Minibinder design against a DUF4397 domain-containing protein

The target is a DUF4397 domain-containing protein from Mobilitalea sibirica, or possibly one domain of it.

Target sequence: MRNNGKGQTNNKSRNSRQATSYIRVLHASPGAPAVDVYADGTLLVSDLAFKEQSMYVRVPSGSYNVTVYPTGQTTDAVIDTTVEIPENAAFNAVAVGTLPDLSLMTIQEPNMPPETDEACVRFVHISPDAPNVDIRLEDGTNVFTDIGYKEESDYVCVDEGTYTFNVNPAGTDTTVLTVPDVSLDAKTYYTIYAVGLVDGTPELEALLITEPREED

Starting binder sequence: MVLYSLLFVSFPNLKKDPEYQKNMEKLYNEYKNKVDKDIIERYEKAAEEVKDETDAKKIQEKLKKYLSKKEMQIILKLLYIIDRKLLKQ

This is the structural model for those sequences.
């Protein structure tokens, strides 16, 4: 919305006359091929493979028909849905599920760093065959409790540092995934996405996604 | 300018806004030295070749001939950072 910085809070009317948001796409559909993603017939992202995160693109706010195809085709969409893009936001659009039941999950991301000196982390459960899970530190402290498929936690803020997280089926002491050496920096937001399959290939895995902050 | 078309879906007013293009170009020239010169040179060559193209698919196909997927992410990150700075003003 802003243009050369002369306008202020009404930047959208001065610079572009239309409010915008940033959107990026994460392919979190285990077993699905690489995909091309379109919004209202315009290519947003091409050749996005499982576990890959695109960079942000800026789009006008509004309603879009999002279609997702196996790379190289524009027929037989694996996702065909309407997405509402609000103003002045940032989103991760996440392809989830397993063929033939893929869907798009939109996760709103922060625009600014946290106001605390801590690192702030949330958990998003998108492993289609996993039960609800607890996320624990090595000392047994539950950081997130009873998070189910297609659910996102609130952010929890912790001191910066390096952590090992254990993912357990909710209410059990059995660990199904250990996520070692997770470096969380002060004044930074993160989302941990659980992806993959508990019983299958590709296997259960955690993706640490840094959410944007102003740099330089 | 062609440099902006990678970031923008349906942003024709900004693409034709000379003040935005001037400020974007200024910041691009300021910040591009944070990226490997070879990557920048290949990006700039590709961008010139598609400067009049409006079809995002054709633009991305041309850029794939000059840049790997990883290198393209580096360029997109640069453009995103610059765009964020312009919006905050």
């Amino acid at each position: 919305m802003r243009n050369n910085g002369k306008g202020q809070t009404n930047n959208k009317s001065r610079n572009s006359r239309q409010a915008t948001s940033y959107i990026r796409v994460l392919h979190a559909s285990p077993g699905a091929p690489a995909v091309d993603v379109y919004a209202d017939g315009t290519l947003l992202v091409s050749d996005l493979a499982f576990k890959e995160q695109s960079m942000y693109v800026r789009v006008p706010s509004g309603s879009y028909n999002v279609t997702v195809y196996p790379t190289g085709q524009t027929t037989d969409a694996v996702i065909d849905t309407t997405v509402e893009i609000p103003e002045n936001a940032a989103f991760n659009a996440v392809a989830v599920g397993t063929l033939p039941d893929l869907s798009l999950m939109t996760i709103q991301e922060p625009n600014m760093p946290p106001e605390t000196d801590e690192a702030c982390v949330r958990f998003v459960h998108i492993s289609p065959d996993a039960p609800n899970v607890d996320i624990r530190l090595e000392d047994g402290t539950n950081v997130f409790t009873d998070i189910g498929y297609k659910e996102e936690s609130d952010y929890v803020c912790v001191d910066e540092g390096t952590y090992t997280f254990n993912v357990n089926p909710a209410g059990t002491d059995t660990t199904v995934l250990t996520v070692p050496d997770v470096s969380l920096d002060a004044k930074t937001y993160y989302t941990i996405y659980a992806v993959g399959l508990v019983d299958g290939t590709p296997e259960l895995e955690a993706l640490l996604i840094t959410e944007p902050r102003e740099e330089d | 300018m062609v440099l902006y078309s990678l970031l923008f879906v349906s942003f024709p007013n900004l693409k034709k806004d000379p003040e935005y293009q001037k400020n974007m170009e200024k910041l691009y020239n300021e910040y591009k030295n944070k990226v490997d010169k070879d990557i920048i040179e290949r990006y700039e060559k590709a961008a010139e070749e598609v400067k009049d193209e409006t079809d995002a698919k054709k633009i991305q196909e041309k850029l794939k001939k000059y840049l790997s997927k990883k290198e393209m992410q580096i360029i997109l990150k640069l453009l995103y950072i610059i765009d964020r700075k312009l919006l905050k003003q």

Every structure and every change in binding described here is a computed prediction, not a measurement.

The first mutant makes two binder edits, F to M at position 11 and Q to M at position 73. F11, in a loop, rests against target T20, R58 and P60, while Q73, in helix 6, hydrogen bonds to the backbone of target M55. The modelled interaction gets stronger, and both edits carry forward. M11 keeps the same partners, and M73 lies against target S54 and M55. Binder S10 gains a hydrogen bond to the backbone of target R58, though binder Q60 and K64 lose contact with target L43 and S46, respectively. Flexible nonpolar side chains may fit these surfaces well, but neither edit can be credited alone.

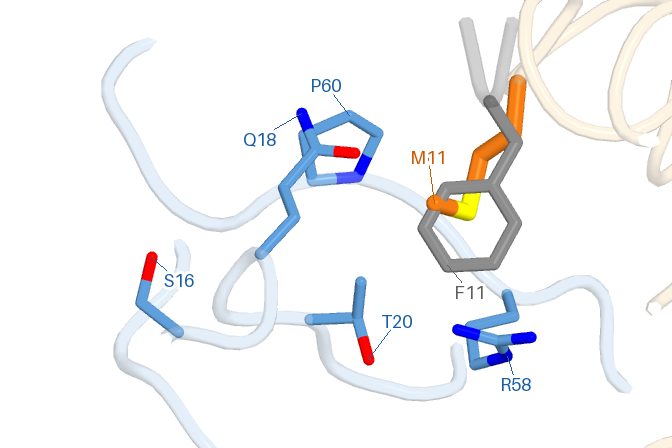
F to M at position 11, with the old side chain gray, the new one orange, and target residues including T20, R58 and P60 blue. The close-ups each come from a single predicted structure, whose polar contacts are dashed; the discussion ignores those that don't recur across predictions.

Next comes Y to W at position 80, in helix 6, where the tyrosine sits against target Y22, M55 and Y56. The modelled interaction becomes much weaker, so Y80 stays. Tryptophan keeps those contacts and adds target P212, while binder R84 loses a backbone hydrogen bond to target Y22. The larger ring may disturb the fit of its neighbours.

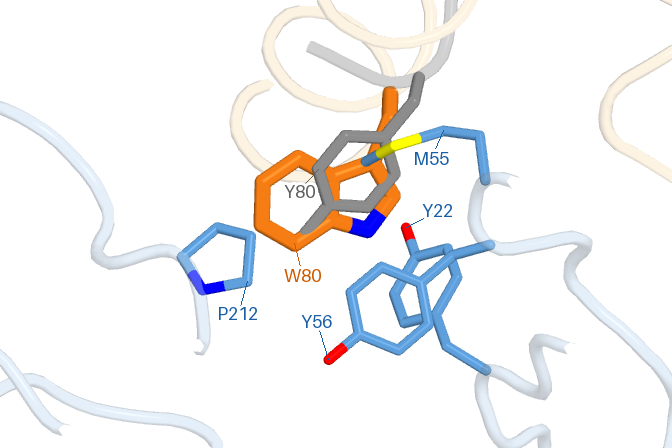
Y to W at position 80, with target Y22, M55, Y56 and P212.

In the same helix, D to F at position 83 replaces a residue that hydrogen bonds to target Y22 and forms a salt bridge with target R58. The result is a far weaker modelled interaction, and the edit is dropped. The binder can no longer be placed reliably, probably because phenylalanine can make neither polar contact.

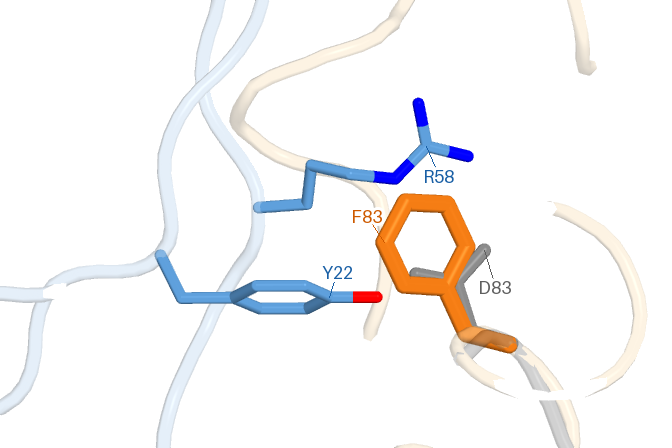
D to F at position 83, overlaid on the earlier pose beside target Y22 and R58.

Another mutant pairs M to V at position 73 with L to A at position 87, both in helix 6. M73 touches target S54 and M55, and L87 touches target Y22 and R58. Together they weaken the modelled interaction sharply, and neither is kept. No dependable binding arrangement emerges. Both shorter side chains may fail to reach their partners, but their effects cannot be separated.

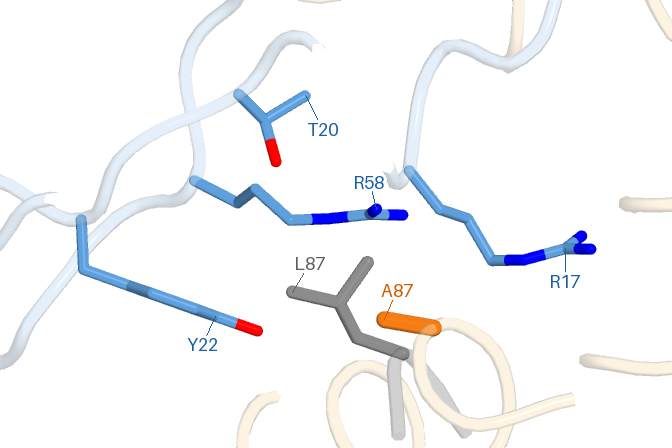
L to A at position 87, with target R17, T20, Y22 and R58.

D to S at position 83 puts a small polar residue in place of the aspartate that bonds to target Y22 and R58. The modelled interaction is much weaker than in the best design so far, and D83 remains. The binder's placement is again uncertain. Since both a small and a bulky replacement fare badly, the missing carboxylate is a likelier cause than crowding.

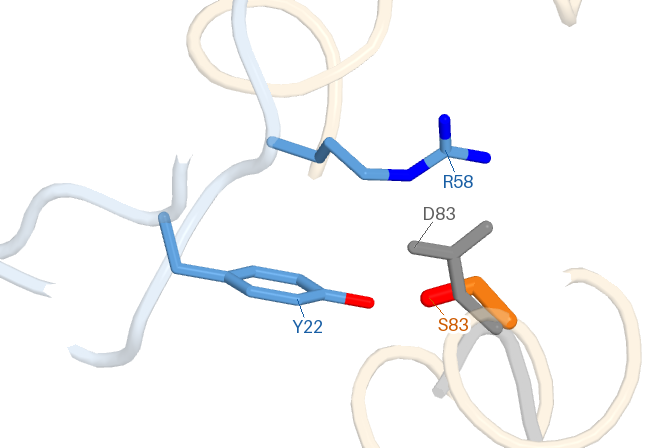
D to S at position 83, overlaid on the earlier pose beside target Y22 and R58.

In helix 2, L to E at position 14 alters a residue that only grazes target R58. The modelled interaction is essentially unchanged, and L14 is retained. Glutamate forms a salt bridge with that arginine, but the cost of shedding water may cancel the gain.

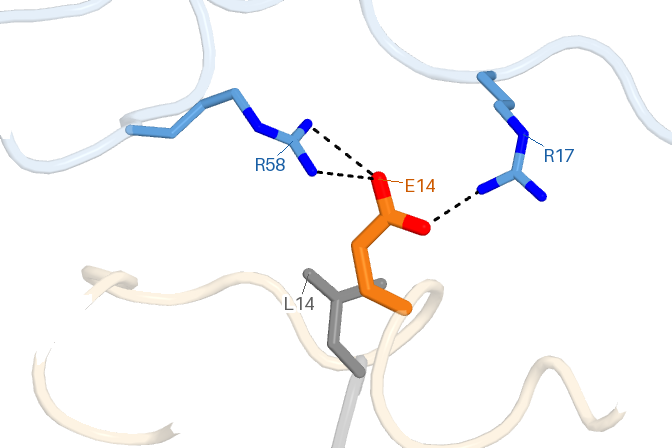
L to E at position 14, with target R17 and R58.

Q to F at position 60, in helix 5, replaces a glutamine that hydrogen bonds to target S46. This strengthens the modelled interaction, and the mutant becomes the best design so far. The ring lies across target L43, L44 and S46, and binder K64 regains its hydrogen bond to target S46. Covering the leucines of this strand with a hydrophobic ring is probably worth more than the glutamine's bond.

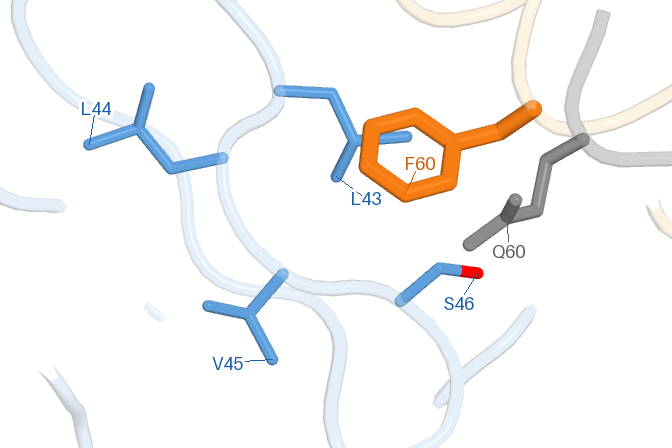
Q to F at position 60, with target L43, L44, V45 and S46.

Near the end of helix 6, K to R at position 88 changes the lysine that forms a salt bridge with target E214. The modelled interaction holds about level, so K88 stays. Arginine instead hydrogen bonds to the backbone of target N111, and binder I81 loses contact with target E215. This looks like an even trade.

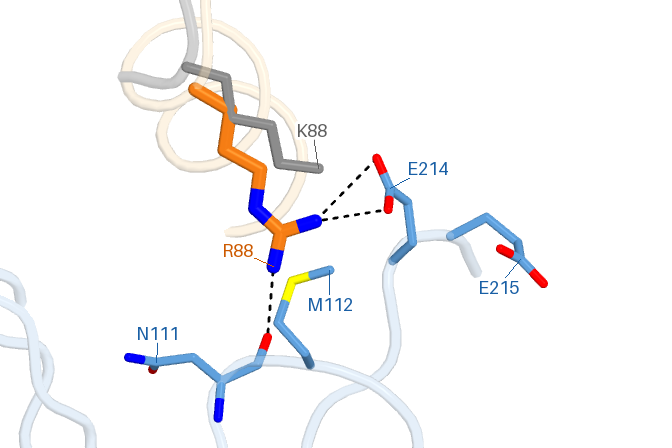
K to R at position 88, with target N111, M112, E214 and E215.

K to I at position 58 concerns a helix 5 residue with no consistent target contact. Little changes in the modelled interaction, and the edit is left out. Isoleucine finds no steady partner either, which suggests that the position lies outside the interface.

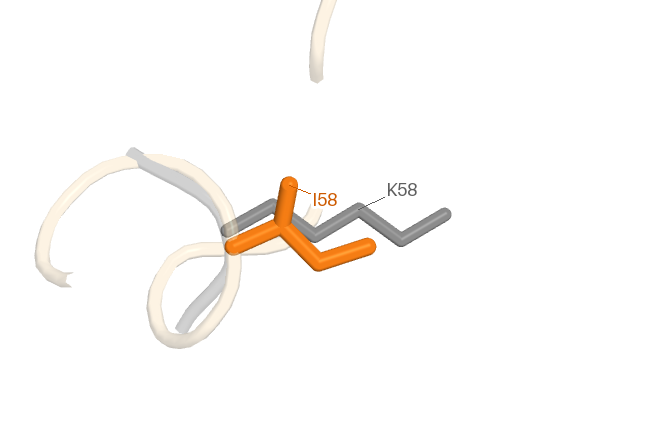
K to I at position 58, with no target residue near enough to draw.

With K to G at position 69, the edit falls on a helix 6 lysine that forms salt bridges with target D47 and E52 and hydrogen bonds to the D47 backbone. The modelled interaction gets far weaker, and K69 is kept. The binder has no well-defined position on the target. Losing the charge that matches this acidic patch is the likely cause, though glycine may also loosen the helix.

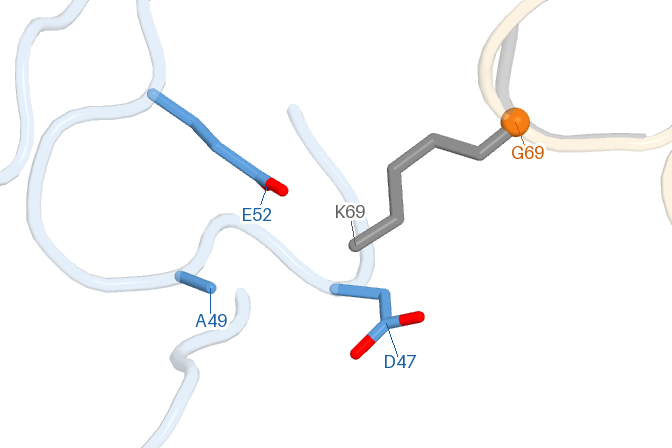
K to G at position 69, overlaid on the earlier pose beside target D47, A49 and E52.

The next mutant combines F to Y at position 8 with R to M at position 84. F8, in helix 1, has no stable target contact in the best design so far. R84, in helix 6, makes a backbone hydrogen bond to target Y22 and also bonds to the backbone of target N111. The modelled interaction stays much the same, and neither edit is adopted. Y8 remains without a partner. M84 keeps the Y22 bond and exchanges N111 for packing against target R213 and E214, while binder I81 parts from target E215. The new packing may offset these losses.

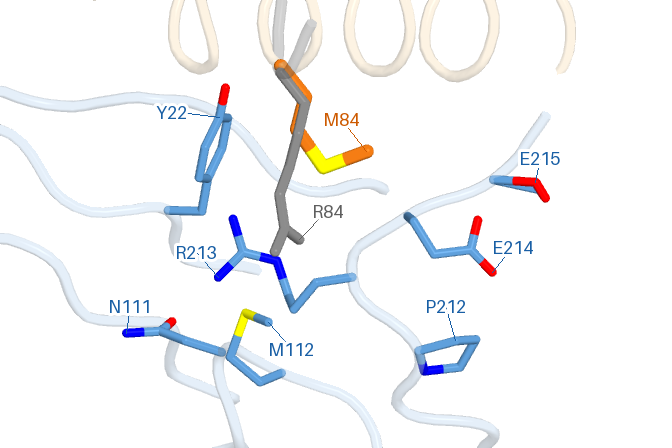
R to M at position 84, with target residues including Y22, N111, R213 and E214.

A to I at position 56 enlarges a helix 5 residue that sits against target L43. A weaker modelled interaction follows, so A56 remains. Isoleucine only brushes target T42 and L43. Binder V9 gains contact with target T42, but binder F60 loses target L44 and binder I81 loses target E215. The branched side chain may nudge the helix away from the strand.

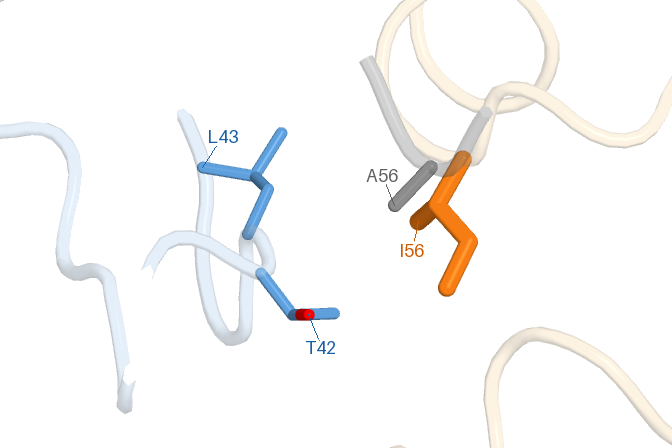
A to I at position 56, with target T42 and L43.

In helix 6, L to Y at position 76 replaces a leucine touching target M55. The modelled interaction weakens, and the edit is set aside. Tyrosine still touches M55, but binder K57 and I81 lose target L43 and E215, respectively. Its bulk perhaps shifts how the whole binder sits.

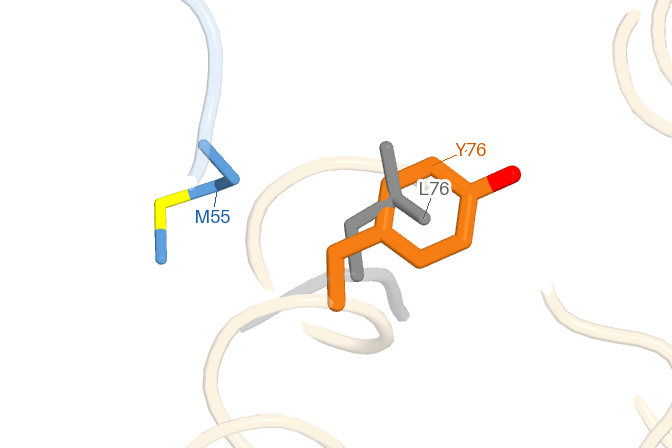
L to Y at position 76, with target M55.

A to F at position 56 is then tried with Y to R at position 80. A56 contacts target L43, and Y80 contacts target Y22, M55 and Y56. The pair makes the modelled interaction much weaker and is discarded. No reliable complex is predicted, so there are no new contacts to explain the loss. Crowding at 56, lost aromatic packing at 80, or both could be responsible.

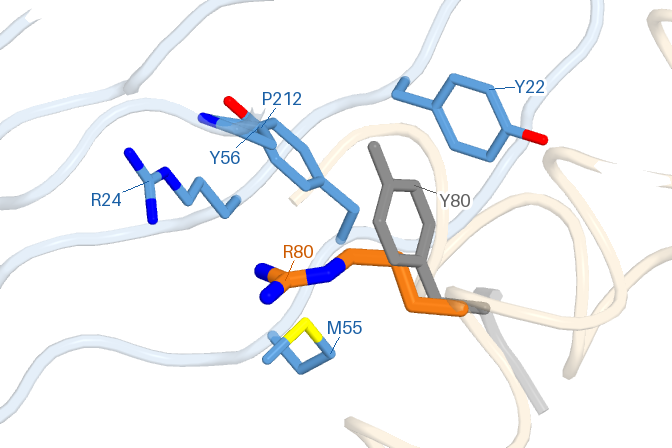
Y to R at position 80, overlaid on the earlier pose beside target residues including Y22, M55 and Y56.

K to E at position 77 is combined with L to V at position 87, both in helix 6. K77 leans on target M55, and L87 on target Y22 and R58. The modelled interaction is about as strong as before, and neither edit carries forward. E77 still touches target M55, while V87 keeps only target R58. Charge at 77 and modest shortening at 87 may matter little, unless their effects cancel.

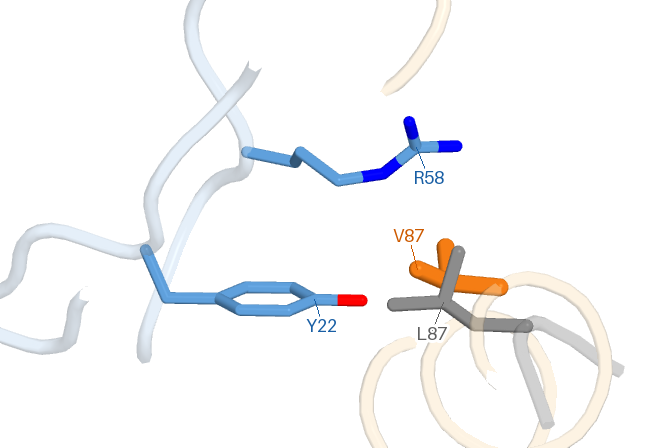
L to V at position 87, with target Y22 and R58.

The best design overall carries F to M at position 11, Q to F at position 60 and Q to M at position 73. Its modelled interaction is stronger than the starting binder's, and its interface is predicted with confidence.

Final binder sequence: MVLYSLLFVSMPNLKKDPEYQKNMEKLYNEYKNKVDKDIIERYEKAAEEVKDETDAKKIFEKLKKYLSKKEMMIILKLLYIIDRKLLKQ

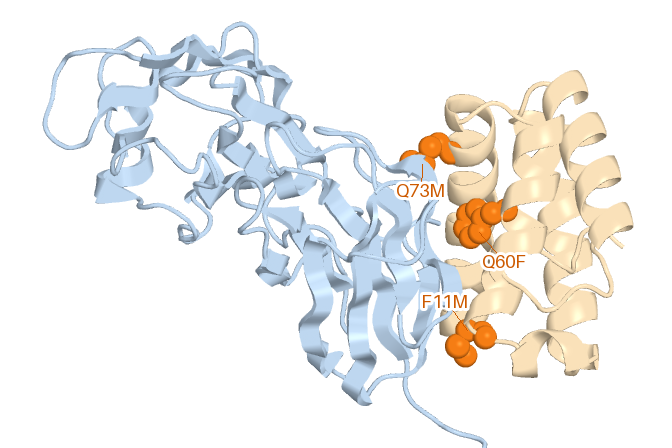
The final complex, with the target pale blue, the binder pale orange and side chains that differ from the start as orange spheres.

The predictions favor a binder whose helix 6 offers two charged anchors: K69 for target D47 and E52, and D83 for target Y22 and R58. Between them, they favor leucine at 76 against target M55 and tyrosine at 80 against target Y22, M55 and Y56. On helix 5, they favor a hydrophobic ring at 60 over target L43 and L44, with a small residue at 56. Methionines at binder positions 11 and 73 are supported only as a pair.

The same predictions argue against removing either anchor, adding bulk at binder positions 56, 76 or 80, or shortening 73 and 87 together. The edits tried at binder positions 8, 14, 58, 77, 84 and 88 appear tolerated, some only tested in pairs, but bring no predicted gain.